Designing a minibinder against the acetylase RimI

How can a small helical protein grip a surface made mostly of loops, where charged side chains lie among prolines, tryptophans and exposed backbone? That is the problem posed by this site on RimI, the ribosomal protein S18 acetylase from Nocardioides.

Target sequence: MIVRRARAADHAAAGAVTLAAYEPFLSGPDDDYAARLADAASRDAEAELWVAVAGEELLGCVTVCPPGSPWREIARDDEGEFRMLAVSPAAQGRGVGRALVEQVLDRFRADGAAAVAMSSLREMTTAHRLYERLGFSRLPERDWHPLPEIDLIAFRREL

Starting binder, 65 residues: MTKQELGPILYRAVKASQAGEPLSDEFLEELRAYRDFRDNSTDPAYALYKEETRKYKDVVDDYLA

This is the structural model for those sequences.
Amino acid sequence: MIVRRARAADHAAAGAVTLAAYEPFLSGPDDDYAARLADAASRDAEAELWVAVAGEELLGCVTVCPPGSPWREIARDDEGEFRMLAVSPAAQGRGVGRALVEQVLDRFRADGAAAVAMSSLREMTTAHRLYERLGFSRLPERDWHPLPEIDLIAFRREL
Amino acid sequence: MTKQELGPILYRAVKASQAGEPLSDEFLEELRAYRDFRDNSTDPAYALYKEETRKYKDVVDDYLA
């Protein structure tokens, strides 16, 4: 398994994996957020899309949001941020989520960032346990609702 | 304005509407600033914001009518 920056050829598969991973948490088939999840090309153009691959199989992806990216939500200027961590349902239990988040930490550590912050749907409890095992702690003062029906809880890890 | 500033304003307006409650004059000024940003922002990070909040448009606009 290799974690690397996405290439244009990865975008369709990364969008499909992202949508598949988030589908259980969407409000139905007409959820406007589904289009943003599927649009990996825009994410890679405006932020950094990173992929986990094994041969030609795309196992997962994550959107890395450095300072200046329009994809940032809750990070302070001295913090890194990531969004839309997604693991293919077929690749569960292979350490893909850990590998992607560890790459995010290394990416921002190389920038000299003080920490990495992110917010996650309250319902995504498997992801929360992963973040805790990787040294993230709850940051309740940055919990927020980008829309009234979307309840995001914040996590932060010092680097 | 940022998503961290916009979200709480919209959330509070929607909750008040669901409860059938009026909003204070002070909060109505915040809600006007919210609406102006929603409708007029040219920030690329918020290019989709108006569409993403479309189902709440009437809640906001009715309070400000």
């Amino acid at each position: 398994m290799i974690v690397r920056r996405a290439r244009a050829a990865d975008h369709a598969a990364a969008g499909a994996v992202t949508l598949a991973a988030y589908e259980p948490f969407l409000s139905g088939p007409d959820d406007d957020y589904a289009a943003r999840l599927a649009d990996a090309a825009s994410r890679d153009a405006e932020a950094e899309l990173w992929v986990a691959v094994a041969g030609e199989e795309l196992l997962g992806c994550v959107t890395v949001c450095p300072p200046g990216s329009p994809w940032r939500e809750i990070a302070r200027d001295d913090e890194g941020e990531f969004r839309m961590l997604a693991v293919s349902p077929a690749a569960q239990g292979r350490g893909v989520g850990r590998a992607l988040v560890e790459q995010v930490l290394d990416r921002f550590r190389a920038d000299g960032a003080a920490a990495v912050a992110m917010s996650s749907l309250r319902e995504m409890t498997t992801a929360h346990r992963l973040y805790e095992r990787l040294g993230f702690s709850r940051l309740p003062e940055r919990d927020w609702h980008p829309l009234p029906e979307i309840d995001l809880i914040a996590f932060r890890r010092e680097l | 304005m940022t998503k961290q500033e916009l979200g709480p304003i919209l959330y509070r307006a929607v909750k008040a509407s669901q409860a059938g409650e009026p909003l204070s004059d002070e909060f109505l000024e915040e809600l006007r600033a919210y609406r102006d940003f929603r409708d007029n922002s040219t920030d690329p990070a918020y290019a989709l914001y108006k569409e993403e909040t479309r189902k709440y448009k009437d809640v906001v606009d009715d309070y400000l009518a």

All structures and outcomes here come from computation, and none has been checked by experiment. Each round mutates the binder and compares the result with the incumbent, the best design so far.

Round 1. Q: What follows from glutamine 4 to lysine, tyrosine 11 to phenylalanine and lysine 55 to glutamate? A: Predicted affinity is lower. In the starting design, Gln4 lies against target Ile74 and Trp144, Tyr11 against target His145 and Pro148, and Lys55 forms a salt bridge with target Glu149. The variant cannot be placed reliably. Turning that bridge into a pair of negative charges may hurt, but no mutation is isolated.

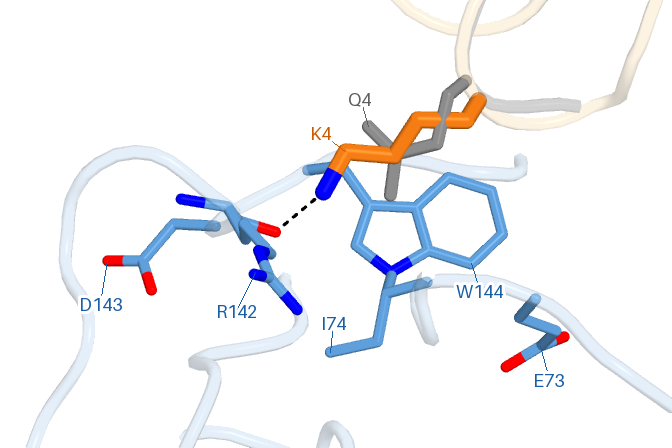
Glutamine 4 to lysine near target Ile74 and Trp144, with the old side chain gray, the new one orange and target residues blue. Throughout, dashed lines are the polar contacts of just the one model drawn; some don't hold up in repeat predictions, and the text doesn't count them.

Round 2. Q: How do tyrosine 11 to histidine, glutamate 52 to arginine and tyrosine 56 to asparagine fare? A: The variant scores far below the incumbent, and its position is uncertain. Glu52 pairs with target Arg36, which an arginine could repel. Tyr56 covers target Pro148 and hydrogen-bonds to Glu149, so shrinking both tyrosines may also strip packing from that proline.

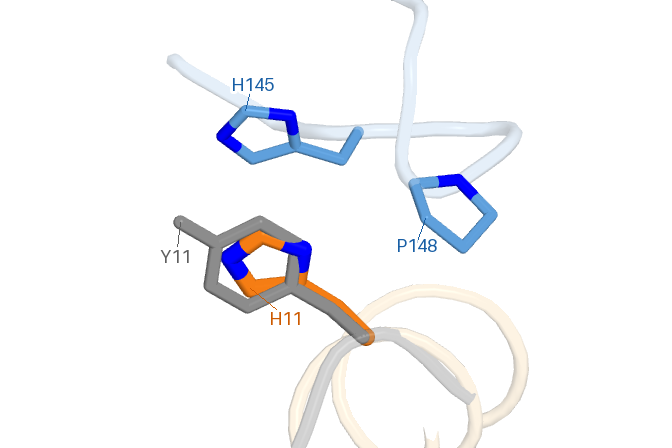
Tyrosine 11 to histidine, overlaid on the earlier pose, with target His145 and Pro148.

Round 3. Q: What does glutamate 52 to tyrosine do alone? A: It is predicted to be harmless, with no real gain. The salt bridge to target Arg36 goes, but Tyr52 hydrogen-bonds to the backbone of target Asp32 and Tyr33 and rests against Asp32 and Leu147. These contacts apparently compensate. The incumbent keeps Glu52.

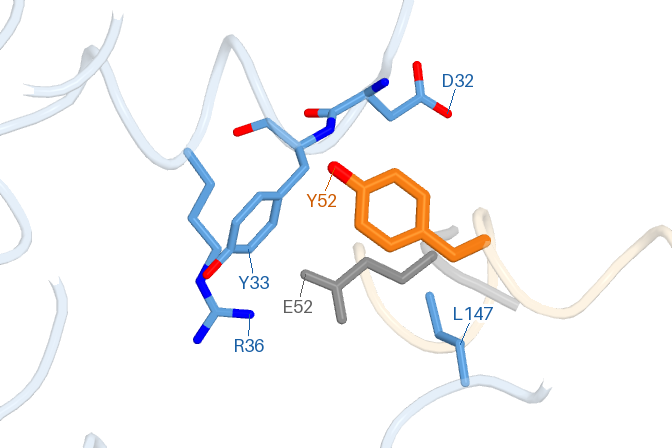
Glutamate 52 to tyrosine among target Asp32, Tyr33, Arg36 and Leu147.

Round 4. Q: What about alanine 45 to glutamate, in helix 3? A: Predicted affinity is about unchanged, so the incumbent stays. Ala45 touches target Pro70, whereas Glu45 finds no lasting partner. Elsewhere, binder Tyr49 gains a hydrogen bond to the target Pro146 backbone and Gln4 leaves target Ile74. Gains and losses seem to cancel.

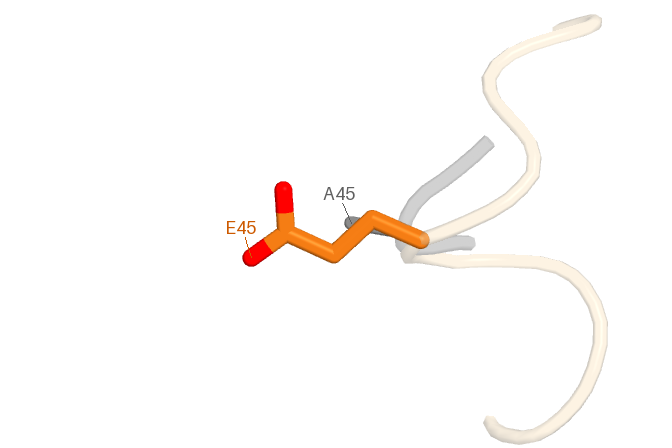
Alanine 45 to glutamate, with the old binder overlaid on the new pose and no target residue near enough to draw.

Round 5. Q: What comes of glycine 7 to aspartate, glutamate 52 to aspartate and tyrosine 56 to glutamate? A: The calculation strongly disfavors them and settles on no clear arrangement. Gly7 only grazes target His145, and a side chain there may crowd it. Asp52 has less reach toward target Arg36, while Glu56 would put negative charge beside target Glu149.

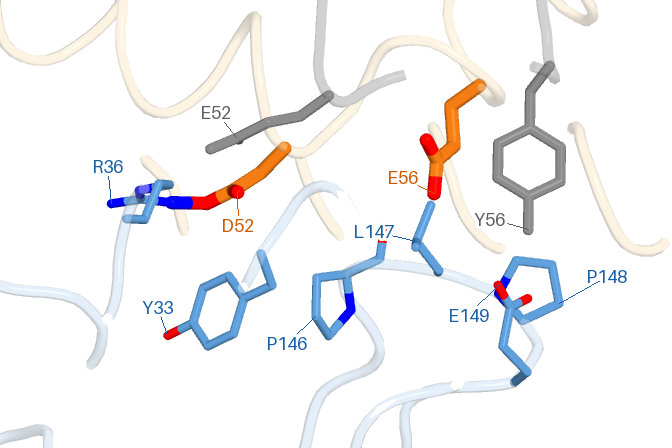
Tyrosine 56 to glutamate and glutamate 52 to aspartate, with target Arg36 and Pro146 through Glu149.

Round 6. Q: How does leucine 10 to valine, in helix 1, compare? A: It scores below the incumbent. Leu10 leans on target Pro148, and the variant has no dependable placement. Valine is shorter and less comfortable in a helix, so it may fail to reach the proline ring.

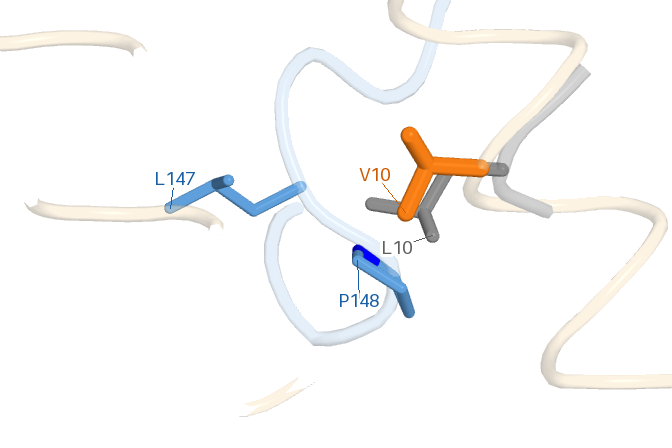
Leucine 10 to valine beside target Leu147 and Pro148.

Round 7. Q: What happens with lysine 3 to valine and leucine 10 to tryptophan? A: They are predicted to diminish binding sharply, and no convincing complex emerges. Lys3 sits near the like charges of target Arg36 and Arg83, but also packs against Trp144. Valine may sacrifice that packing, or tryptophan may be too bulky beside target Pro148.

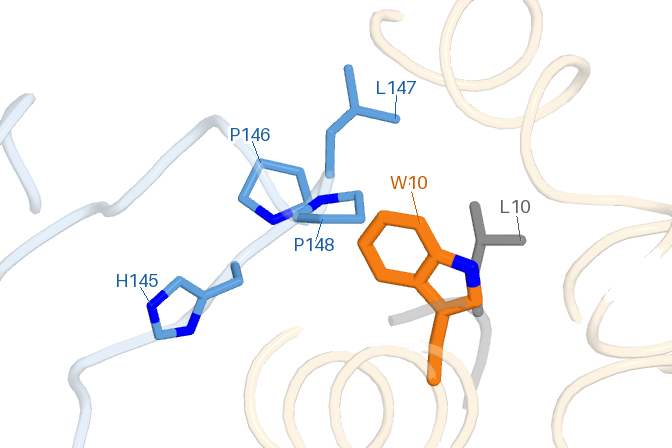
Leucine 10 to tryptophan beside target His145 through Pro148.

Round 8. Q: What is the effect of glycine 7 to asparagine? A: This single mutation is predicted to be harmful, and the binding geometry is left in doubt. Glycine's faint contact with target His145 suggests that its value lies in leaving room for helix 1 to approach the loop.

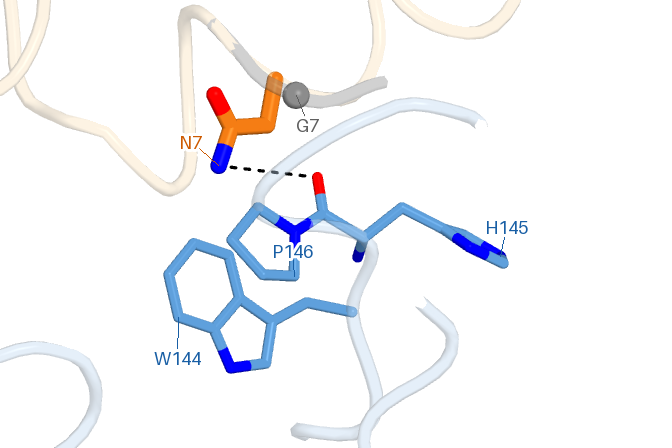
Glycine 7 to asparagine next to target Trp144, His145 and Pro146.

Round 9. Q: How does valine 14 to leucine turn out? A: Predicted affinity is lower. Val14 is another helix 1 contact for target Pro148, and the leucine variant docks without confidence. Both residues are hydrophobic, so leucine's shape may be the difficulty.

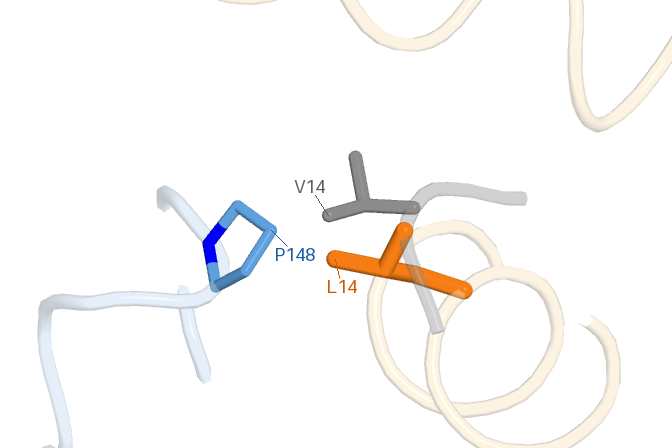
Valine 14 to leucine near target Pro148.

Round 10. Q: What do alanine 45 to tyrosine and threonine 53 to tyrosine bring? A: The pair is predicted to boost binding and becomes the incumbent. Tyr45 trades target Pro70 for Arg72 and Glu73, hydrogen-bonding to the latter. Tyr53 keeps threonine's contact with target Leu147 and adds a hydrogen bond to the Pro146 backbone. The binder shifts, bringing its Leu48 to target Arg36 and Trp71 and drawing its Lys3 off Trp144. Either tyrosine, or the shift, could explain the gain.

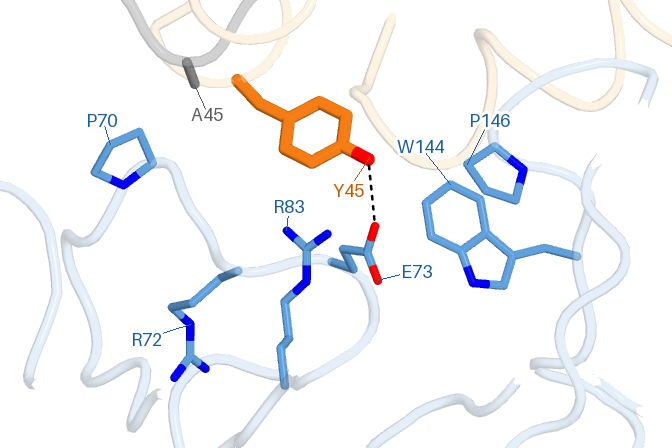
Alanine 45 to tyrosine near target Pro70, Arg72 and Glu73.

Round 11. Q: What results from glutamine 4 to lysine, tyrosine 45 to leucine and glutamate 52 to lysine? A: Predicted affinity is much lower, with no trustworthy structure. In the incumbent, Gln4 and Tyr45 both hydrogen-bond to target Glu73, the former through the target's backbone. Leucine cannot make such a side-chain bond, and Lys52 would face the positive charge of target Arg36.

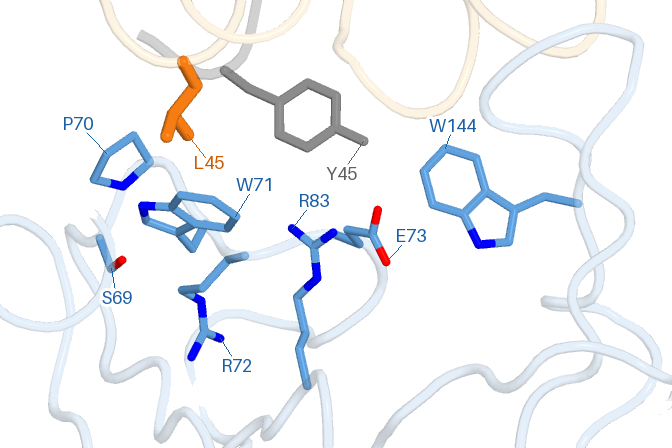
Tyrosine 45 to leucine, overlaid on the earlier pose, with target Pro70, Arg72 and Glu73.

Round 12. Q: How do tyrosine 45 to valine, glutamate 52 to histidine and tyrosine 56 to histidine compare? A: They score far below the incumbent, and the complex is poorly defined. The replaced residues contact target Glu73, Arg36 and Pro148, respectively. Disturbing three patches at once may be too much, though the blame cannot be divided.

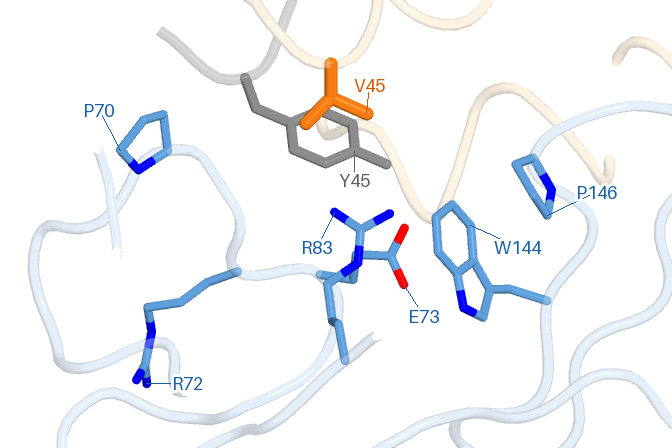
Tyrosine 45 to valine near target Pro70, Arg72 and Glu73.

Round 13. Q: What about leucine 48 to tyrosine with tyrosine 49 to leucine? A: The calculation disfavors this exchange. Leu48 nestles against target Pro70 and Trp71, while Tyr48 meets only Arg36. Tyr49 lies along target Arg36 and hydrogen-bonds to Arg83, while Leu49 holds nothing consistently. Binder Tyr45 also loses target Glu73, suggesting that the disruption spreads along helix 3.

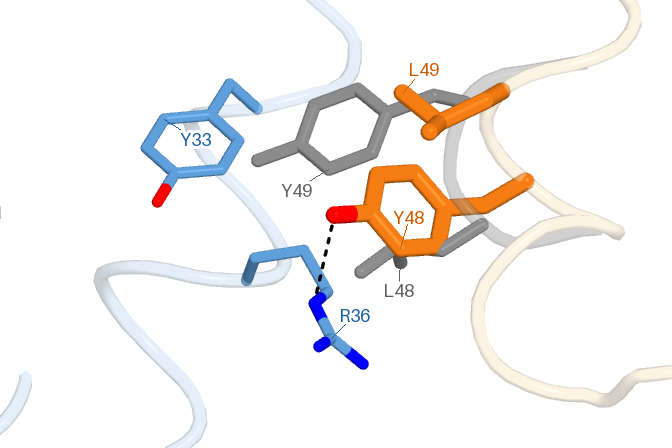
Leucine 48 to tyrosine and tyrosine 49 to leucine, with the old binder overlaid on the new pose, near target Tyr33 and Arg36.

Round 14. Q: What follows from tyrosine 45 to tryptophan, tyrosine 53 to arginine and tyrosine 56 to glutamate? A: The set is predicted to be very harmful, and its placement is unresolved. It replaces rings that meet target Glu73, Leu147 and Pro148, bringing two charges to a largely nonpolar stretch. Glu56 also features in round 5, which makes it a suspect without isolating it.

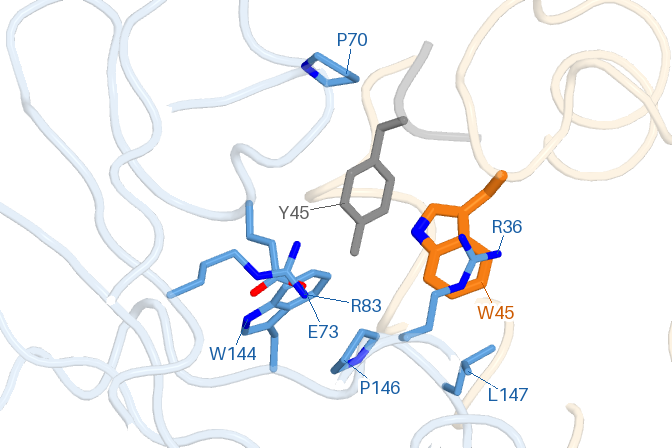
Tyrosine 45 to tryptophan, overlaid on the earlier pose, with target Pro70, Glu73, Arg83 and Trp144.

Round 15. Q: What do proline 8 to serine, tyrosine 45 to glutamate and tyrosine 53 to alanine do? A: Predicted affinity is higher, and all three carry forward. Ser8 gives up proline's slight contact with target His145, Glu45 meets target Gly68 instead of Arg72 and Glu73, and Ala53 only brushes target Leu147. Meanwhile, binder Lys3 and Gln4 return to target Trp144. Removing proline may steady helix 1, or smaller side chains may let it reseat. Evidently neither tyrosine is indispensable.

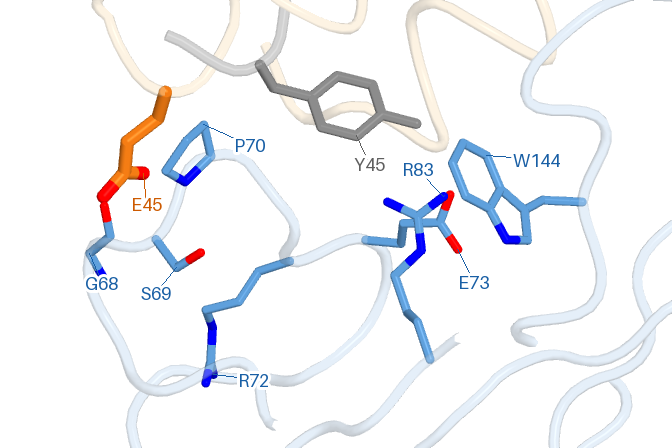
Tyrosine 45 to glutamate near target Gly68, Pro70, Arg72 and Glu73.

Round 16. Q: How do valine 14 to tyrosine, serine 41 to asparagine and aspartate 62 to alanine fare? A: They are favored by the calculation and join the incumbent. Tyr14 keeps valine's contact with target Pro148 and extends to Glu149, adding a hydrogen bond that the leucine of round 9 could not offer. Binder positions 41 and 62 make no regular target contact before or after, so Tyr14 is the likeliest contributor, though it is not tested alone.

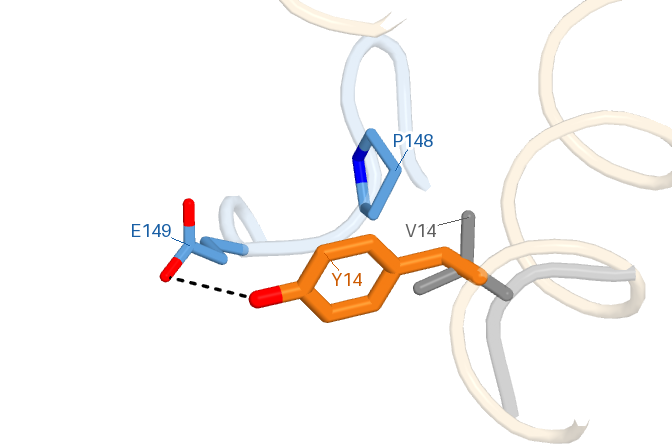
Valine 14 to tyrosine beside target Pro148 and Glu149.

Round 17. Q: What is the effect of arginine 38 to methionine, in helix 2? A: It is predicted to be helpful and is kept. Neither side chain stays in touch with the target, so the contacts do not explain the gain.

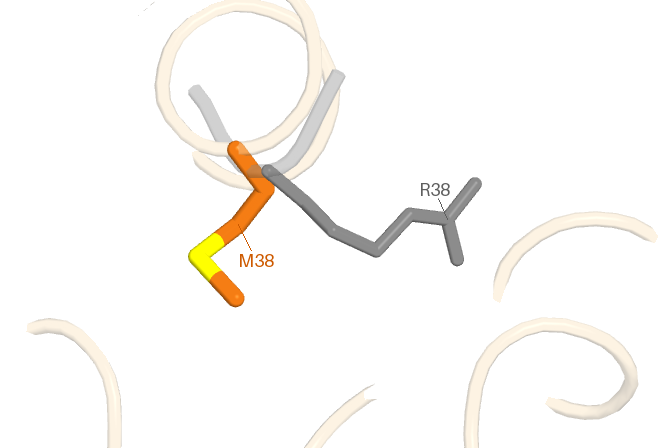
Arginine 38 to methionine, with no target residue near enough to draw.

The round 17 design is the best overall, scoring far above the start with a confidently predicted interface. It carries Ser8, Tyr14, Met38, Asn41, Glu45, Ala53 and Ala62.

Final binder: MTKQELGSILYRAYKASQAGEPLSDEFLEELRAYRDFMDNNTDPEYALYKEEARKYKDVVDAYLA

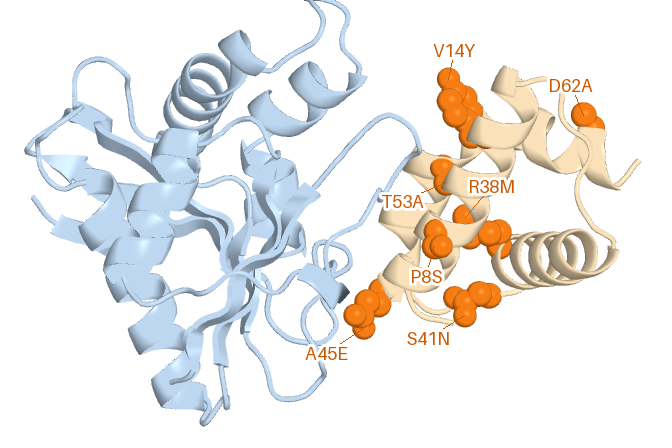
The final complex, with the target pale blue, the binder pale orange and side chains that differ from the start as orange spheres.

The predictions favor surrounding target Pro148 with nonpolar surfaces: binder Leu10, Tyr11, Tyr14 and Tyr56. Tyrosine suits positions 14 and 56, where it also hydrogen-bonds to target Glu149. Binder Lys3 and Gln4 pair packing on target Trp144 with hydrogen bonds to target backbone, and position 7 does best as glycine.

On helix 3, the predictions favor Leu48 against target Pro70 and Trp71, and Tyr49 at target Pro146. Binder Glu52 and Lys55 end up paired with target Arg36 and Asp32, although tyrosine also serves at 52 in the starting design. Positions 45 and 53 need no large ring.

The clearest things to avoid are asparagine at 7, valine at 10 and leucine at 14, each disfavored alone. Positive charge at 52, lysine at 4 and loss of Tyr56 are also suspect, but that evidence comes only from combined mutations.